Q: What are the sequences?

A: The target is a bacterial DUF302 domain-containing protein: MSYYFSKTLHISFDRAIAKVTESLQQSGFGILTEIDVQATMMKKLKIDMQSYKILGACNPAFAYQALQIEDKIGTMLPCNVVVQQTENGVEIAAIDPVASMQAVENPTLKEISEQVRVKLEEAIDRLED

The starting binder is an antibody Fv, with a heavy chain (HC) and a light chain (LC): VH: QVQLLESGGKLVKPGGSLRLSCAASGFTFSDSNMIWIRQAPGKGLEWISYIDRSGDEIIYADSLMGRFTISRDNAKNSLYLQMNSLRTEDTAVYYCARLGQFDLYKKEPAGGLEHWGQGTLVTVSS VL: DIVMTQSPLSLPVTPGEPASISCRSSQSLQNDDGVNLLEWYLQKPGQSPQLLIYLASERQSGVPDRFSGSGSGTDFTLKISRVEAEDAGVYYCMQVYEDPDTFGGGTKVEIK

This is the structural model for those sequences.
Amino acid sequence: MSYYFSKTLHISFDRAIAKVTESLQQSGFGILTEIDVQATMMKKLKIDMQSYKILGACNPAFAYQALQIEDKIGTMLPCNVVVQQTENGVEIAAIDPVASMQAVENPTLKEISEQVRVKLEEAIDRLED
Amino acid sequence: QVQLLESGGKLVKPGGSLRLSCAASGFTFSDSNMIWIRQAPGKGLEWISYIDRSGDEIIYADSLMGRFTISRDNAKNSLYLQMNSLRTEDTAVYYCARLGQFDLYKKEPAGGLEHWGQGTLVTVSS
Amino acid sequence: DIVMTQSPLSLPVTPGEPASISCRSSQSLQNDDGVNLLEWYLQKPGQSPQLLIYLASERQSGVPDRFSGSGSGTDFTLKISRVEAEDAGVYYCMQVYEDPDTFGGGTKVEIK
């Protein structure tokens, strides 16, 4: 069972960031956080790696509902989307929130996580070169 | 396999200009950070300049005093060093180098200046 | 700029014996996370330099385990437990703590 949905695009890294940001917005997600992992490794260790960003995607309506049900759910928010350079293109991977929340023993939250999964999967499926 | 090939080194007179090139292959050049290093005959290594993958972050050694310009053309897989107002103390073998890059798919650790070219000799003399 | 001082300048070594090279920096190379941003390079006669050690103590792939790096802050050491003929050359340390990066002056290792 995979914990993410992914697609590879054959475009530049920066264009892939722009495309996934737009697709997430169409599914109701704004980008709240951005971690440039390559830049962080260079700054902290002077070790380079392939370009790699973690985007924190948030749908505020779903986030508000989840927090009302499980106040500690903020430890699993926002939903992470990874964009990384590979030899064969730029891969974009979004967390499957149903898989990530399996340890949360709150059945009311399951319905919300399934709705979020559908929206994230649609955002990834919509990506085209 | 990673390959770096410097070219353009030759004899020039003091005050002259020269452009060095470094042709890259065997890796994704547009996703790599690049460095120039030089070595005067019989002397040690001197770090000269750095340019990141996008060309937005550029660093020079203070000793260059603004006389050199690093640049890159990612479409041509090429790194450049434009050298102006050359002095006799700029006589050296010039190396291009690629900063080692951790490969997430091969899971091979990497650090430091992992790949070096063979060097090209610049002689500044009357 | 950070000044890197190596000693000795020249080190004749009998094959099979240990060797030790010192590198000192004019300021600490340890960042806020406790990481020491120092590298070691070897330039064999007639060759381009090659990386041996990064992060003060991490061996580059393919470097024999007879090479080890140690130290922290301003004082670093490269050790070769049993020198072989192929280890001859000039050894350089380089700091990558602050821009611009700077090399030490080099230590020439000669096999006697």
């Amino acid at each position: 069972m995979s914990y993410y949905f992914s697609k590879t695009l054959h475009i530049s890294f920066d264009r892939a960031i722009a495309k996934v940001t737009e697709s997430l917005q169409q599914s109701g997600f704004g980008i709240l956080t951005e971690i440039d992992v390559q830049a962080t490794m260079m700054k902290k260790l002077k070790i380079d790696m392939q370009s790699y960003k973690i985007l924190g995607a948030c749908n505020p309506a779903f986030a508000y509902q989840a927090l009302q049900i499980e106040d500690k759910i903020g430890t699993m928010l926002p939903c992470n989307v990874v964009v990384q350079q590979t030899e064969n293109g730029v891969e974009i991977a979004a967390i499957d929130p149903v898989a990530s929340m399996q340890a949360v023993e709150n059945p009311t939250l399951k319905e919300i996580s399934e709705q979020v999964r559908v929206k994230l999967e649609e955002a990834i499926d919509r990506l085209e070169d | 396999q990673v390959q770096l090939l410097e070219s353009g080194g030759k004899l020039v007179k003091p005050g002259g200009s020269l452009r060095l090139s470094c042709a890259a292959s065997g890796f994704t050049f547009s996703d790599s950070n690049m460095i120039w290093i030089r070595q005067a005959p019989g002397k040690g290594l001197e770090w000269i300049s750095y340019i990141d993958r996008s060309g937005d972050e550029i660093i020079y050694a203070d000793s260059l005093m603004g006389r050199f310009t690093i640049s890159r053309d990612n479409a041509k897989n090429s790194l450049y060093l434009q050298m102006n107002s050359l002095r006799t103390e700029d006589t050296a073998v010039y190396y291009c180098a690629r900063l080692g890059q951790f490969d997430l798919y091969k899971k091979e650790p990497a650090g430091g200046l992992e790949h070096w070219g063979q060097g090209t000799l610049v002689t500044v003399s009357s | 700029d950070i000044v890197m001082t190596q000693s000795p300048l020249s080190l004749p070594v009998t094959p099979g014996e240990p060797a030790s090279i010192s590198c000192r920096s004019s300021q600490s190379l340890q960042n806020d996370d406790g990481v020491n941003l120092l590298e070691w390079y070897l330039q064999k006669p007639g060759q381009s330099p090659q990386l041996l050690i990064y992060l003060a103590s991490e061996r580059q792939s393919g470097v024999p385990d007879r090479f080890s790096g140690s130290g922290s802050g301003t004082d670093f050491t490269l050790k070769i437990s049993r020198v072989e003929a192929e280890d001859a050359g000039v050894y350089y340390c380089m700091q990558v703590y602050e821009d611009p990066d700077t090399f030490g002056g080099g230590t020439k290792v000669e096999i006697k």

Numbering runs sequentially along each chain, not by an antibody scheme. All structures and binding effects here are computed, not measured.

Q: Where is the site?

A: It runs from the target's helical Q38, M42, K44 and L45 through the K46–Q50 loop to Y52, with Q84, T86 and E87 alongside. The LC meets target K44–I47, while the HC, especially CDR-H3, covers the rest.

Q: The first step is HC D31S, in CDR-H1. The aspartate hydrogen-bonds to target S51 and packs against Q85. What happens?

A: The ranking is essentially unchanged, so the baseline stays. Serine only grazes target D48, and HC R53, L104 and Y105 lose hydrogen bonds too. The aspartate's contacts appear dispensable.

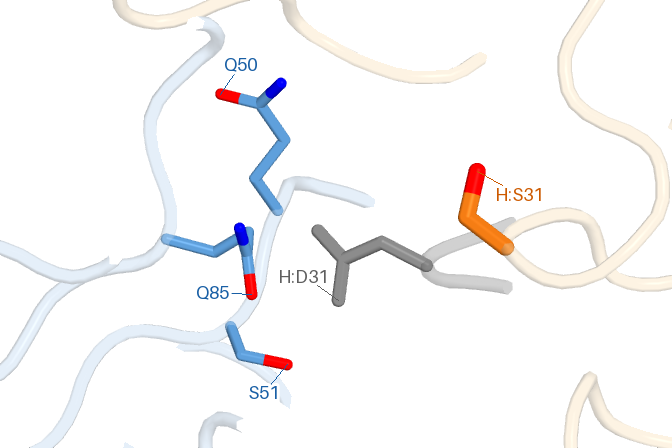
HC D31S near target Q50, S51 and Q85, with the old side chain gray, the new one orange and the target blue. In every panel, a dashed line is a polar contact in that particular model; the text goes by what most predictions agree on, which may be fewer bonds.

Q: Next come HC D103N and Y105E in CDR-H3, with LC D33L in CDR-L1. HC D103 sits near the like-charged target E87, and HC Y105 hydrogen-bonds to target Q84 and E91 while packing on Q84 and T86. LC D33 salt-bridges target K44.

A: This design ranks higher and becomes the baseline. HC N103 hydrogen-bonds to target E87. HC E105 keeps the T86 packing and bonds to target Q50 and the E87 backbone, though it brings its own negative charge near E87. LC L33 packs on target K44. Relieving repulsion at HC 103 may help, but no mutation can be credited alone.

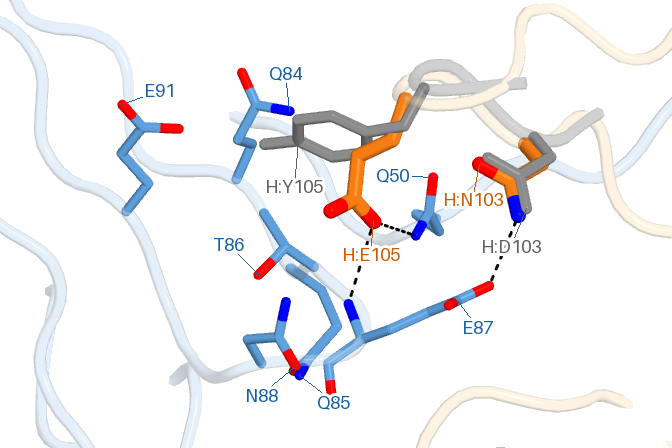
HC Y105E and D103N among target Q50, Q84, T86, E87 and E91.

Q: What about HC L104P? This CDR-H3 leucine packs on target M49 and Y52, and its backbone hydrogen-bonds to Q50.

A: It is predicted to stabilize the complex and is carried forward. Proline retains only the M49 contact, but HC N103 shifts from target E87 to Q50, and HC Y50 now touches target M42. Proline restricts the backbone, which may hold the loop in a suitable shape.

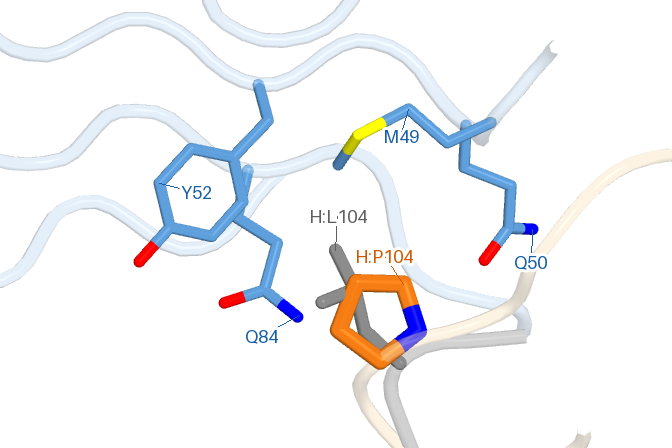
HC L104P beside target M49, Q50, Y52 and Q84.

Q: HC F102, also in CDR-H3, pairs its backbone with those of target D48 and Q50 and packs on M49. How does F102A fare?

A: It ranks about level, and the baseline keeps phenylalanine. Alanine preserves both the backbone pairing and the M49 contact, suggesting that the ring itself is not required.

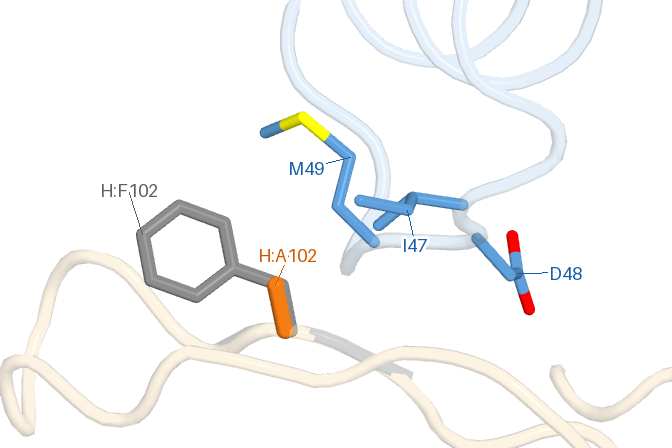
HC F102A beside target I47, D48 and M49.

Q: Now take HC N33R (CDR-H1), HC R53S (CDR-H2) and LC V96D (CDR-L3). HC N33 lightly touches target Q38, M42 and D48. HC R53 salt-bridges target D48, packs on Q38 and hydrogen-bonds to S51 and the M49 backbone. LC V96 packs on target K46 and bonds to it through its backbone.

A: The combination ranks far worse and is dropped. HC R33 takes over the D48 salt bridge and packs on target M42, but HC S53 has no lasting contact. LC D96 keeps only the backbone bond, and HC N103 leaves target Q50. Lost packing could contribute, though the individual effects cannot be separated.

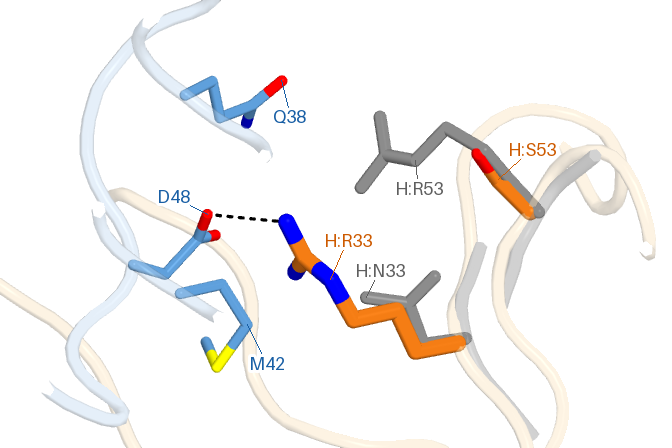
HC R53S and N33R near target Q38, M42 and D48, with the old binder laid onto the new pose.

Q: And HC G100N, where the CDR-H3 glycine just brushes target D48?

A: The modelled interaction gets weaker, so glycine stays. Asparagine adds no real contact, and HC N103 stops packing on target Q50. The loop may need glycine's small size or backbone freedom.

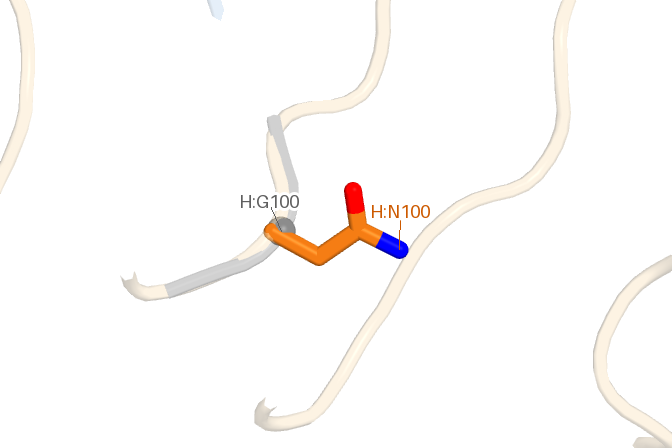
HC G100N, with no target residue close enough to be drawn.

Q: What follows from HC L99I, HC E105Y and LC L33E? HC L99 in CDR-H3 packs on target M42 and D48, HC E105 on target T86, and LC L33 on target K44.

A: Together they rank lower and are not kept. HC Y105 still packs on T86, and LC E33 adds a salt bridge to K44, but HC I99 scarcely reaches its partners. Isoleucine branches nearer the backbone and may fit less well, although this step does not isolate it.

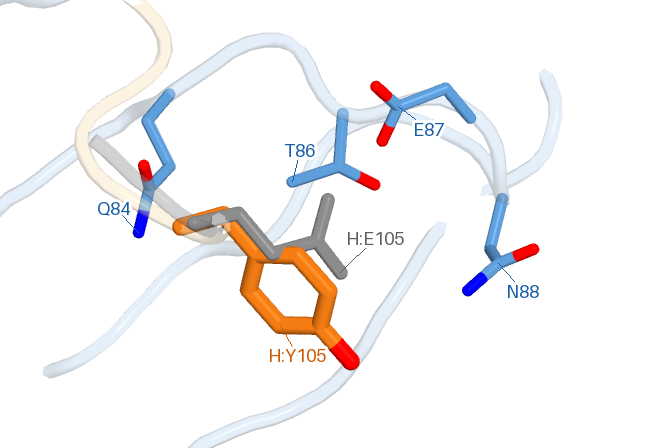
HC E105Y beside target Q84, T86, E87 and N88.

Q: Consider HC Y50F (CDR-H2), HC G100V and LC N31D (CDR-L1). HC Y50 packs on target M42, HC G100 grazes target D48, and LC N31 hydrogen-bonds to the backbone of target K44.

A: The design ranks far lower, leaving the baseline in place. No reliable pose emerges, so contacts cannot explain the result. Losing the glycine is a suspect, given HC G100N. Aspartate also lacks the amide with which asparagine can donate a bond to a backbone carbonyl.

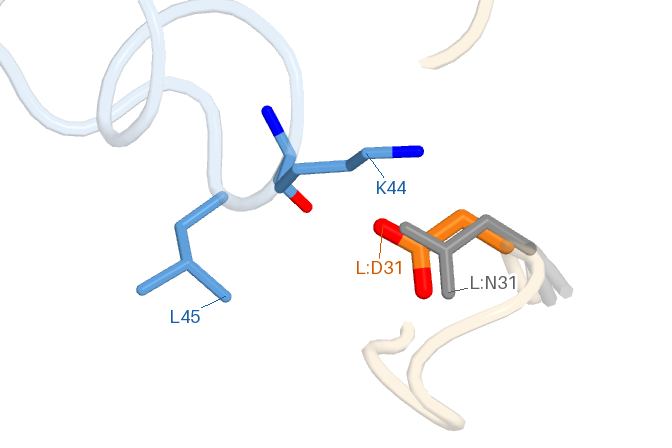
LC N31D near target K44 and L45, with the variant laid onto the earlier design's pose.

Q: What does HC R53N do alone? The arginine still contacts target Q38, D48, M49 and S51.

A: The ranking barely moves, and arginine stays. Asparagine makes only a glancing contact with target Q38, so the salt bridge and hydrogen bonds seem inessential in this baseline.

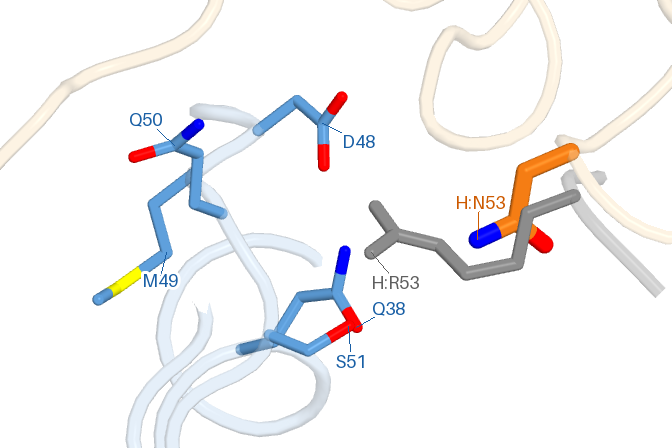
HC R53N near target Q38, D48, M49, Q50 and S51.

Q: How about LC N31W, D32Y and V96W? LC N31 bonds to the target K44 backbone, LC D32 skims K44, and LC V96 holds target K46 through packing and a backbone bond.

A: They are predicted to destabilize the complex greatly and are discarded. The pose is too uncertain to read. Bulky rings may crowd this lysine-rich edge, but which one matters is unknown.

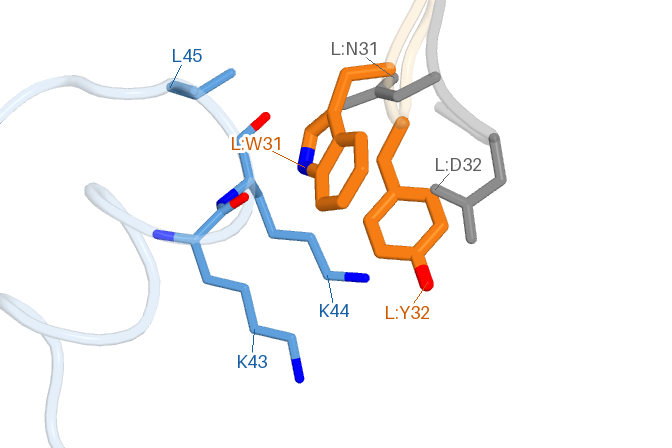
LC N31W and D32Y near target K43, K44 and L45, with the variant laid onto the earlier design's pose.

Q: HC S32 in CDR-H1 hardly touches target D48. What comes of S32K?

A: This one ranks better and becomes the baseline. The lysine makes no persistent target contact. Elsewhere, HC E105 bonds to the target E87 backbone and HC K106 packs on E87, while HC R53 and N103 lose some contacts. The benefit may be indirect, through loop positioning or longer-range attraction to the acidic target D48.

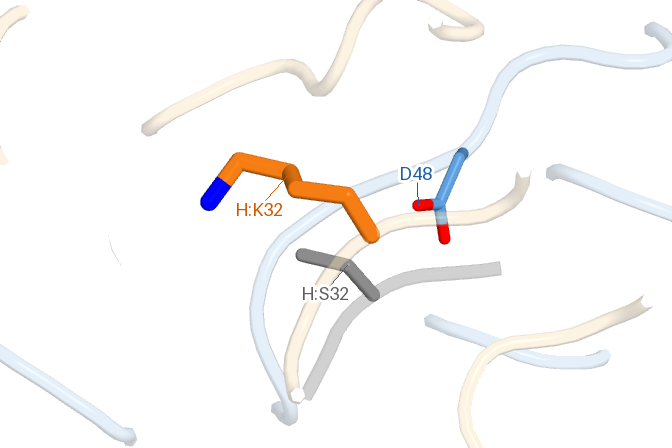
HC S32K with target D48.

Q: HC R53 now has just its salt bridge to target D48. What about R53F?

A: Phenylalanine ranks worse and is not adopted. It finds no stable contact. Since asparagine also lost the bridge without a penalty, a large nonpolar ring may simply suit this polar spot poorly, although the baselines differ.

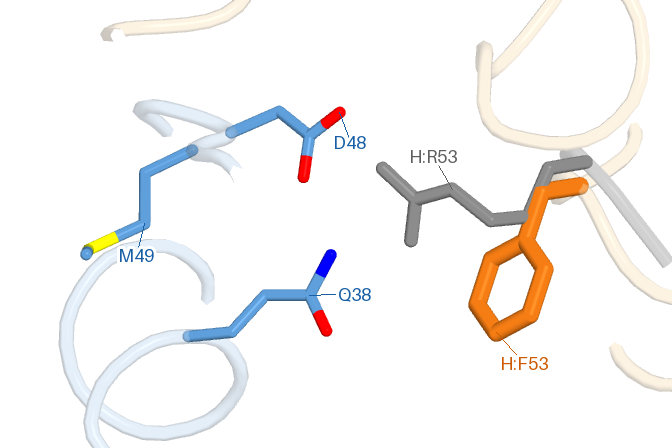
HC R53F near target Q38, D48 and M49.

Q: And HC F102L? The phenylalanine still pairs backbones with target D48 and Q50 and packs on M49.

A: The modelled interaction gets much weaker, so phenylalanine remains. Leucine keeps those contacts, while HC Q101 loses its bond to the target M49 backbone and HC K106 its packing on E87. With alanine tolerated earlier, leucine's branched shape may disturb the loop, but the contacts hardly explain so large a drop.

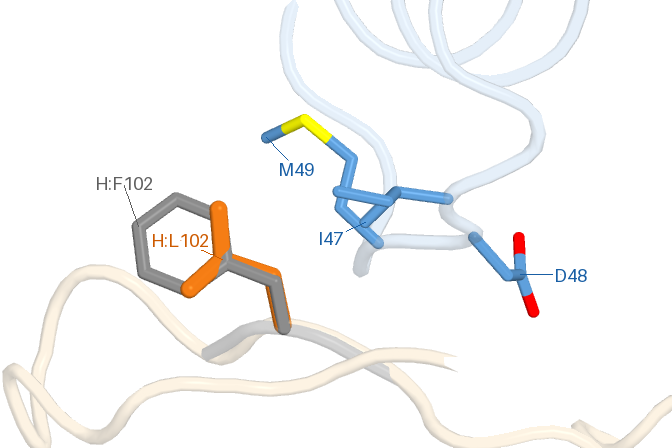
HC F102L beside target I47, D48 and M49.

Q: HC Q101 in CDR-H3 packs on target D48, M49 and Q50, hydrogen-bonding to D48 and the M49 backbone. What does Q101R give?

A: It ranks lower, and glutamine stays. Arginine keeps the packing, salt-bridges target D48 and bonds to Q50, but HC L99 loses its packing on target M42 and D48. The longer side chain may gain its contacts at that neighbour's expense.

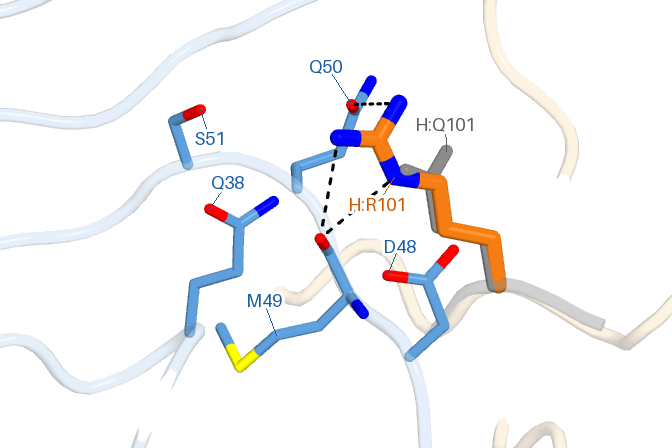
HC Q101R among target Q38, D48, M49, Q50 and S51.

Q: Which design is best overall?

A: The one carrying HC S32K, D103N, L104P and Y105E with LC D33L. It ranks far higher than the start, with a confidently predicted interface: VH: QVQLLESGGKLVKPGGSLRLSCAASGFTFSDKNMIWIRQAPGKGLEWISYIDRSGDEIIYADSLMGRFTISRDNAKNSLYLQMNSLRTEDTAVYYCARLGQFNPEKKEPAGGLEHWGQGTLVTVSS VL: DIVMTQSPLSLPVTPGEPASISCRSSQSLQNDLGVNLLEWYLQKPGQSPQLLIYLASERQSGVPDRFSGSGSGTDFTLKISRVEAEDAGVYYCMQVYEDPDTFGGGTKVEIK

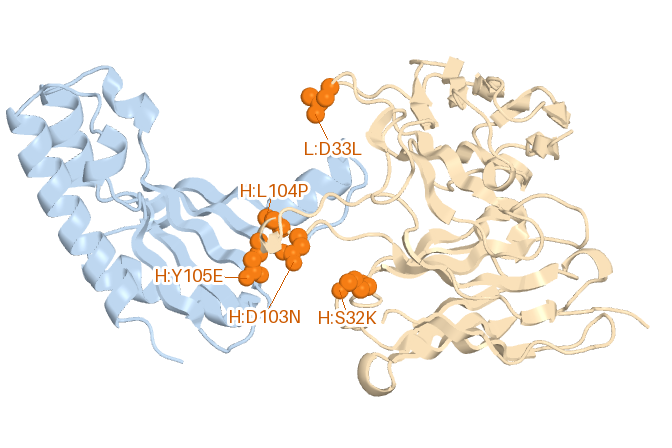
The whole final complex, target pale blue and binder pale orange, with side chains that differ from the start as orange spheres.

Q: So what does this target want?

A: The predictions favor a CDR-H3 fitted closely to target D48–Q50: leucine at HC 99 against target M42, glycine at 100, glutamine at 101, backbone pairing from phenylalanine or alanine at 102, and proline at 104. HC N103, E105 and K106 cover target Q50, T86 and E87, though none is tested alone. Lysine is favored at HC 32, and a polar residue at HC 53.

In the best model, LC N31 and D32 make polar contacts with target K44, while LC L33, V35, L37, Y54, L55 and V96 pack along target K44–I47.

The predictions argue against replacing HC G100, and against leucine at HC 102, phenylalanine at HC 53 or several large rings together on the LC. They also disfavor an added salt bridge that costs neighbouring packing.